Fitting a nanobody to a bacterial addiction module protein

How does a binder grip a helical surface where negatively charged glutamates lie among leucines and aromatic rings? Carboxylates are costly to take out of water unless they find new partners, while hydrophobic side chains tend to seek cover. This site on a bacterial addiction module protein sets a nanobody both tasks at once. All structures and binding outcomes here come from computation, and none has been measured.

The target sequence is: MARHSTLLSRAEELLTHDPFTLADAKALEELEELASGEEGLLIAEIWESAQGIADDEARLYMSGLR

The starting nanobody is: QVQLVESGGGLVQAGGSLRLSCAASGFTLDDYGMAWYRQAPGKQRELVAAISRSGLTNYADFVKGRFTISRGNAKNTVYLQMNSLSVEDTAVYYCATLQLRRRRDRPEYWGQGTQVTVSS

Predicted complex (target, then binder):
Amino acid sequence: MARHSTLLSRAEELLTHDPFTLADAKALEELEELASGEEGLLIAEIWESAQGIADDEARLYMSGLR
Amino acid sequence: QVQLVESGGGLVQAGGSLRLSCAASGFTLDDYGMAWYRQAPGKQRELVAAISRSGLTNYADFVKGRFTISRGNAKNTVYLQMNSLSVEDTAVYYCATLQLRRRRDRPEYWGQGTQVTVSS
């Protein structure tokens, strides 16, 4: 619980965007790409949460990845 | 035909600097995140630095401040500037494409490695 990092903190910030846009989805994908270990797993959870708030364009992009 | 080729390694005295290059052929780096890893004898391979497709960077805790990763997409090359080297930095350094969790069907490419040896 005491571990925080710049990558995870940046991913958490993206989740606060309203709307969550295509640009946000691409940024989140790159943060997950850079992260490893537990940080990467936590960012992957943020990806799943972001799909629920994404605008139509972002959701389409995210659904094409898996 | 697809290759990543590292260069710039060698023997350097402690406190010195090296610049590693990783040139790609057979594909364009524009669509890939890239990383440098290192492995010393008898140790596990470990991440040194990574750079995303758009230029975002991440550094292992042990190298922040001393090393800088960068990309020259026009030269299809990624670099690692290594300053203030110490004996603990002695290892074979590899460049590789980052493995994307969301696009696991993308090929993972690795270089053959370049030796960095730091003498005291």
């Amino acid at each position: 619980m005491a571990r925080h990092s710049t990558l995870l903190s940046r991913a958490e910030e993206l989740l606060t965007h309203d709307p969550f846009t295509l640009a946000d989805a691409k940024a989140l994908e790159e943060l997950e790409e850079l992260a490893s270990g537990e940080e990467g797993l936590l960012i992957a959870e943020i990806w799943e949460s972001a799909q629920g708030i994404a605008d139509d364009e972002a959701r389409l992009y995210m659904s094409g990845l898996r | 035909q697809v290759q990543l080729v590292e260069s710039g390694g060698g023997l350097v005295q402690a406190g010195g600097s090296l610049r590693l290059s990783c040139a790609a052929s057979g594909f364009t780096l524009d669509d890939y995140g890239m990383a440098w890893y290192r492995q010393a004898p008898g140790k596990q391979r470990e991440l040194v630095a990574a750079i995303s497709r758009s230029g975002l960077t991440n550094y292992a805790d042990f190298v922040k401040g001393r090393f800088t990763i960068s990309r020259g997409n026009a030269k299809n090359t990624v670099y690692l500037q290594m300053n203030s080297l110490s004996v603990e930095d002695t290892a074979v350094y590899y460049c590789a494409t980052l493995q994307l969790r969301r696009r696991r069907d993308r090929p993972e490419y690795w270089g053959q490695g370049t030796q960095v040896t730091v003498s005291s």

Numbering runs sequentially along each chain, without an antibody scheme. Each round mutates the parent, meaning the best nanobody so far.

What does S54Y/L98N do to the starting design? Computed binding goes down. In CDR2, S54 hydrogen-bonds to target E30, whereas tyrosine only rests against it. In CDR3, N98 keeps leucine's contact with target E33 and adds a hydrogen bond to its backbone, but binder G33 and R102 lose backbone hydrogen bonds to the target. The lost polar contacts may outweigh the new ones, though neither mutation can be blamed alone.

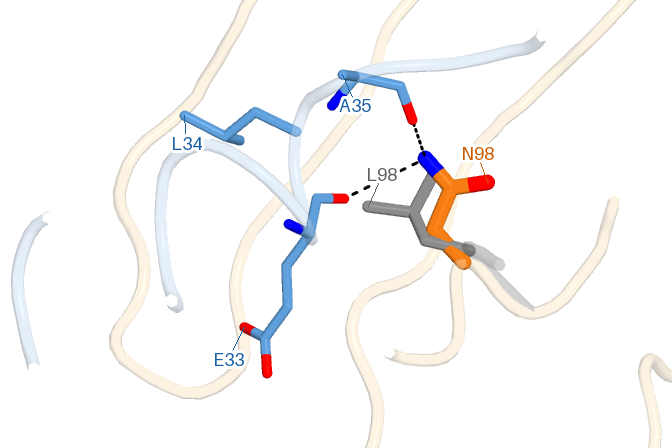
L98N near target E33, L34 and A35, with the old binder laid onto the new pose, the old side chain gray, the new one orange and target residues blue. The close-ups each come from a single predicted structure, whose polar contacts are dashed; only those that persist from model to model count as bonds in the text.

How does Y32F/G33Q in CDR1 fare? It is strongly disfavored by the calculation. In the parent, Y32 only grazes target E33, while the backbone of G33 hydrogen-bonds to that glutamate. The variant cannot be placed reliably, so crowding by glutamine where glycine had no side chain is only a guess.

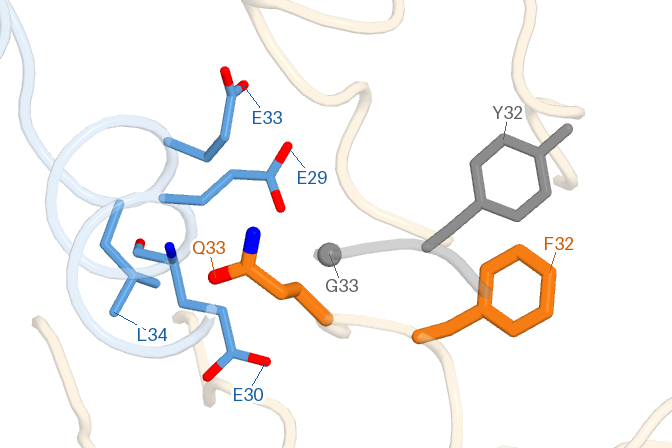
Y32F/G33Q with target E29, E30, E33 and L34.

What follows from R104P in CDR3? It is predicted to boost binding, and the variant becomes the parent. The arginine has no stable target contact, whereas proline lies against target R66. Binder L100 also gains contact with target E29 and E32, although binder N58 loses a hydrogen bond. Proline may help by stiffening the loop, by removing a positive charge near target R66, or both.

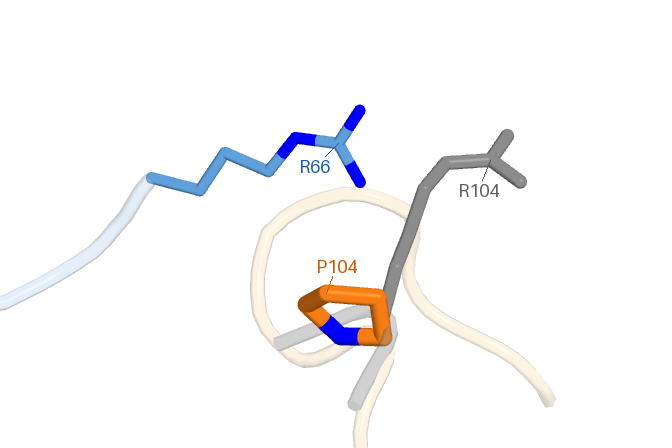
R104P beside target R66.

What happens when CDR2 takes R53Y/S54N? The result is a large predicted loss. The parent's R53 forms a salt bridge with target E29, and its S54 hydrogen-bonds to target E30. No dependable pose emerges for the variant. Losing a positive charge beside these glutamates is a plausible cause, but the serine replacement may contribute too.

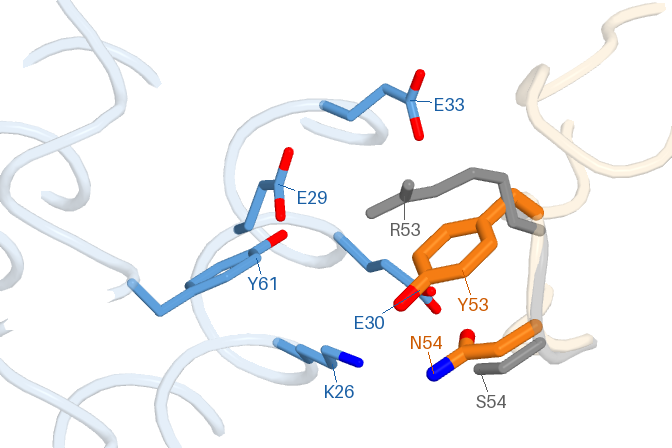
R53Y/S54N laid onto the parent's pose, near target E29, E30 and E33.

Which way does L100A/E108Q move the design? Computed binding goes up, and both mutations are carried forward. Binder L100 lies across target E29, E32 and E33, while alanine just brushes E33. Position 108 makes no lasting contact in either form. Elsewhere, binder N58 and R101 gain hydrogen bonds to the backbones of target L34 and E32, respectively. Less hydrophobic bulk against carboxylates and less negative charge on the binder could each suit this acidic site.

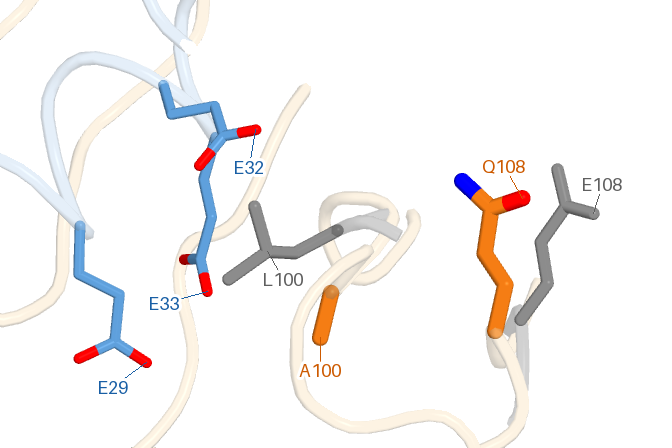
L100A/E108Q with target E29, E32 and E33.

What is the effect of R102M? It is expected to hurt badly. Binder R102 forms salt bridges with target E32 and E48, sits against W47 and L65, and hydrogen-bonds to the backbone of R66. Methionine touches target E29, E32 and W47 but makes none of those polar links, and binder P104 loses contact with target R66. Since the mutation comes alone, it suggests that a long side chain is insufficient here without arginine's charged tip.

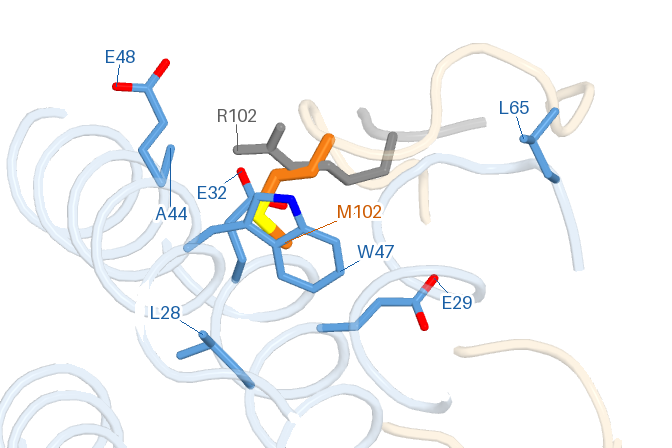
R102M among target E29, E32, W47, E48 and L65.

How does N58L in CDR2 compare with the parent? Computed binding falls steeply. Asparagine nestles against target L7 and L34 and hydrogen-bonds to the L34 backbone. Leucine might seem a natural partner for other leucines, yet it hardly reaches either and its side chain cannot make that bond. The amide's shape and polarity probably matter more than a hydrophobic match.

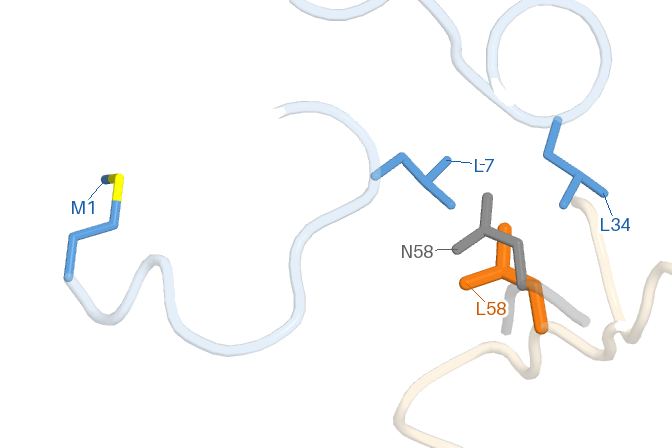
N58L near target M1, L7 and L34.

What does the calculation make of Q99R/P104R? The pair is disfavored. Binder position 99 only skims target E33, as either glutamine or arginine. The restored R104 touches target R66, as proline does, but brings like charges together. Repulsion would agree with the earlier R104P result, although Q99R may share the cost. Extra positive charge evidently need not help against an acidic target.

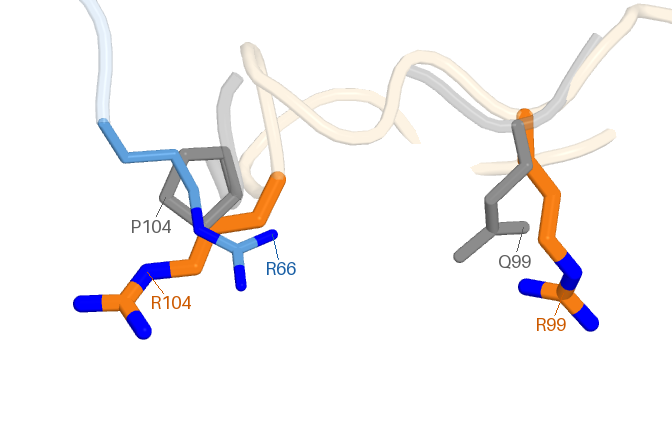
Q99R/P104R with target R66.

Where does A50I/R102L lead? It leads to a large predicted loss. Binder position 50 stays at the fringe of target L34. L102 meets target E32, A44 and W47 but gives up arginine's salt bridges and its bonds to R66. The pose shifts, and binder R103 loses its salt bridge to target E29 and its hydrogen bond to Y61. Given R102M, the missing arginine is the likelier cause, though A50I is not tested separately.

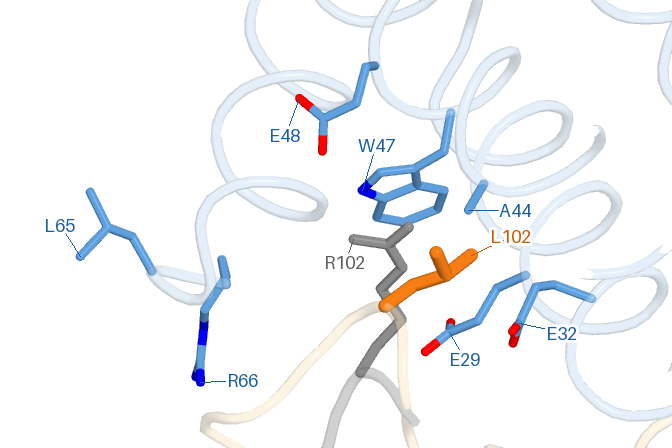
R102L among target E32, A44, W47 and E48.

What comes of L98G/R102N? It is predicted to diminish binding sharply. Glycine gives up most of leucine's packing against target E33 and L34, and N102 keeps only target W47 among arginine's partners. The nanobody shifts, and binder S54 loses its backbone hydrogen bond to target E30. Asparagine is polar but presumably too short and too neutral to replace arginine, and the lost packing at 98 may add to the damage.

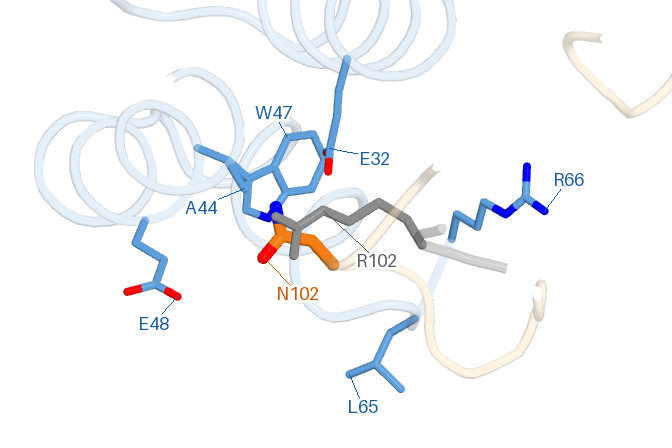
R102N with target E32, W47, E48 and R66.

How is binding expected to respond to R53K/P104Y? The pair is expected to hurt. Binder R53 forms salt bridges with target E29 and E30 in this parent, while lysine merely touches E30 despite carrying the same charge. Tyrosine at 104 keeps the contact with target R66. Arginine's broad guanidinium group may engage the carboxylates better, or the loop may miss proline's rigidity.

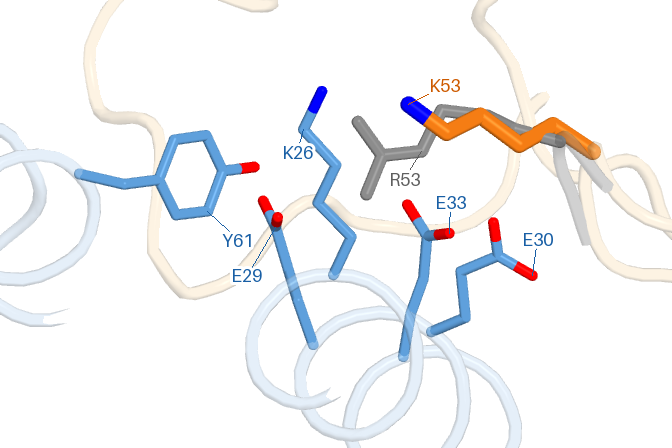
R53K near target E29, E30 and E33.

What about Y59F/L98Y? The calculation disfavors it heavily. Binder Y59 has no consistent target contact, whereas L98 fits against target E33 and L34. An aromatic ring may be too bulky for that space, but without a trustworthy pose for the variant, the contacts cannot settle the cause.

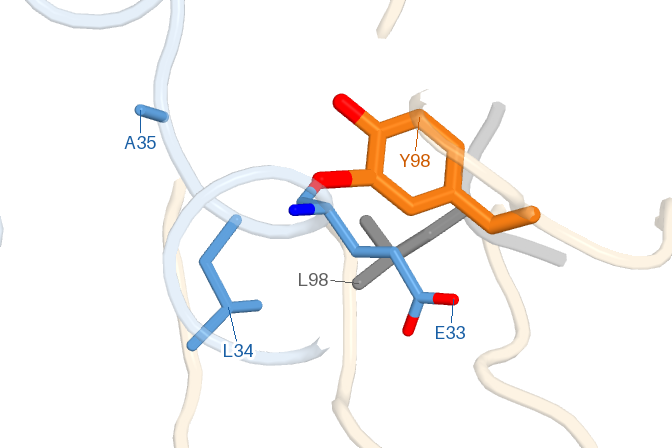
L98Y beside target E33, L34 and A35.

What does R101P/P107E in CDR3 bring? It brings a predicted gain, and this variant becomes the parent. Binder R101 hydrogen-bonds to the backbones of target E32 and A35, and proline trades those bonds for packing against E32 and E33. Binder A100 now rests on target E33, and R102 reaches target E29. Position 107 has no steady partner before or after. Proline may hold the loop in a shape that fits the helix, but releasing the proline at 107 could also matter.

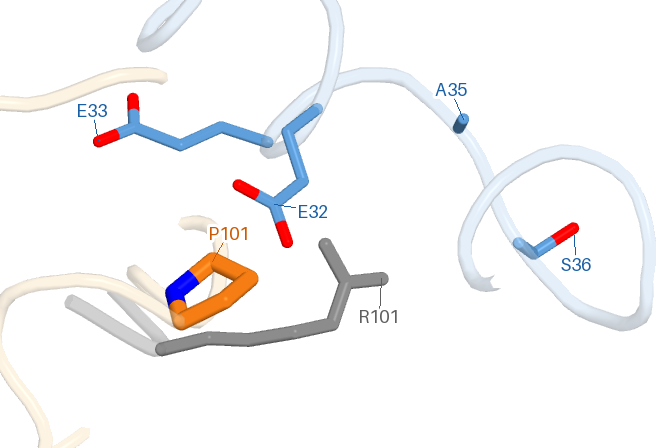
R101P with target E32, E33, A35 and S36.

How does S54T/P101R turn out? Computed binding drops a long way. Threonine keeps a side-chain hydrogen bond to target E30 but loses the one made by serine's backbone. R101 gains a salt bridge to target E32 while giving up proline's contact with E33, and binder R53, L56 and A100 all lose packing. The new salt bridge apparently cannot repay a looser fit, whichever mutation causes it.

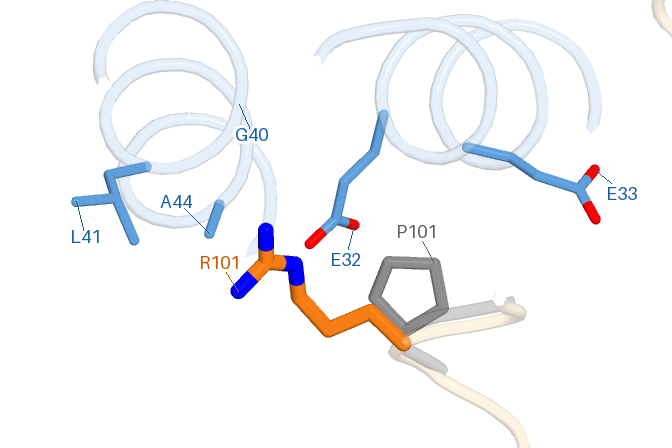
P101R near target E32, E33 and A44.

What does R102M do now that prolines sit at 101 and 104? It is again strongly disfavored. Methionine lies against target E29, E32 and W47, without arginine's salt bridges to E32 and E48 or its bonds to R66. Binder R53 and S54 lose contacts as well. The preference for arginine thus holds in two different parents.

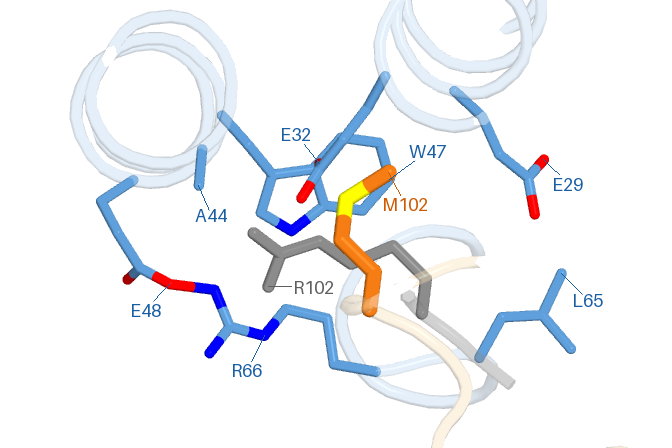
R102M among target E29, E32, W47, E48 and R66.

What is predicted for S52Y in CDR2? It is expected to hurt severely. The small serine hydrogen-bonds to target E30 while tucked against E30 and L34. Tyrosine also has a hydroxyl, but carries it on a large ring that probably does not fit. The variant has no reliable pose to confirm this.

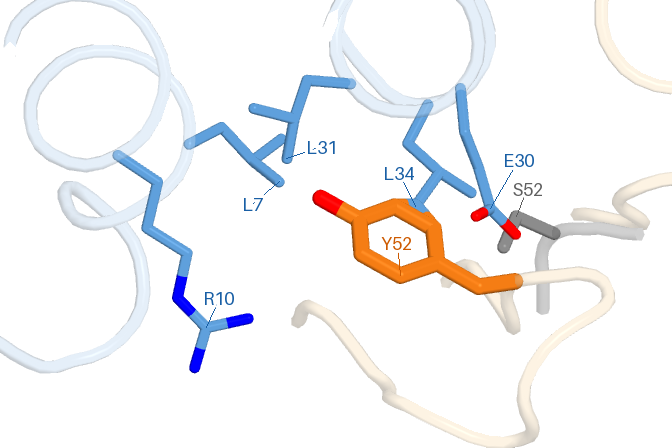
S52Y with target L7, R10, E30, L31 and L34.

The best design overall carries L100A/R101P/R104P/P107E/E108Q. Its computed binding is far better than that of the starting nanobody, and its interface is predicted with confidence.

Its sequence is: QVQLVESGGGLVQAGGSLRLSCAASGFTLDDYGMAWYRQAPGKQRELVAAISRSGLTNYADFVKGRFTISRGNAKNTVYLQMNSLSVEDTAVYYCATLQAPRRPDREQYWGQGTQVTVSS

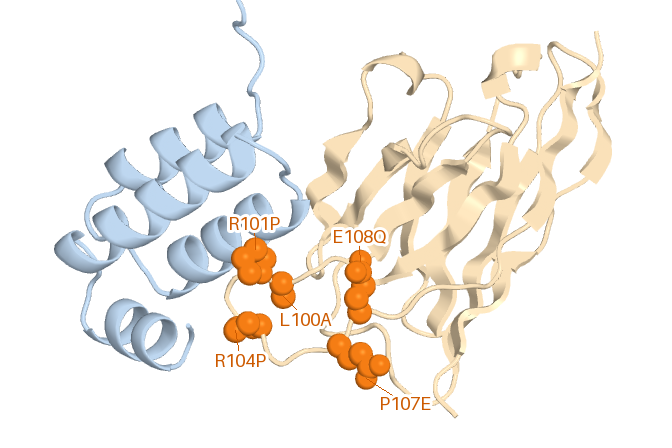
The whole final complex, with the target pale blue, the binder pale orange and side chains that differ from the start as orange spheres.

What, then, does this target want from a binder? The predictions favor arginines placed where they can pair with its glutamates. The clearest case is binder R102, which bridges target E32 and E48 while lying against W47 and L65. Binder R53 pairs with target E29 and E33, and binder R103, never mutated here, engages target E29 and Y61.

In CDR2, the predictions favor small polar side chains: S52 and S54 for target E30, and N58 for the backbone of target L34. In CDR3, they favor L98 against target E33 and L34, with compact A100, P101 and P104 around the arginines. Support for the choices at binder 53, 54, 98, 100 and 101 is less direct, since those mutations come only in pairs.

The calculations argue against a neutral residue at binder 102, a bulky ring at 52 and leucine at 58. More tentatively, they discourage enlarging binder G33 or placing a positive charge beside target R66.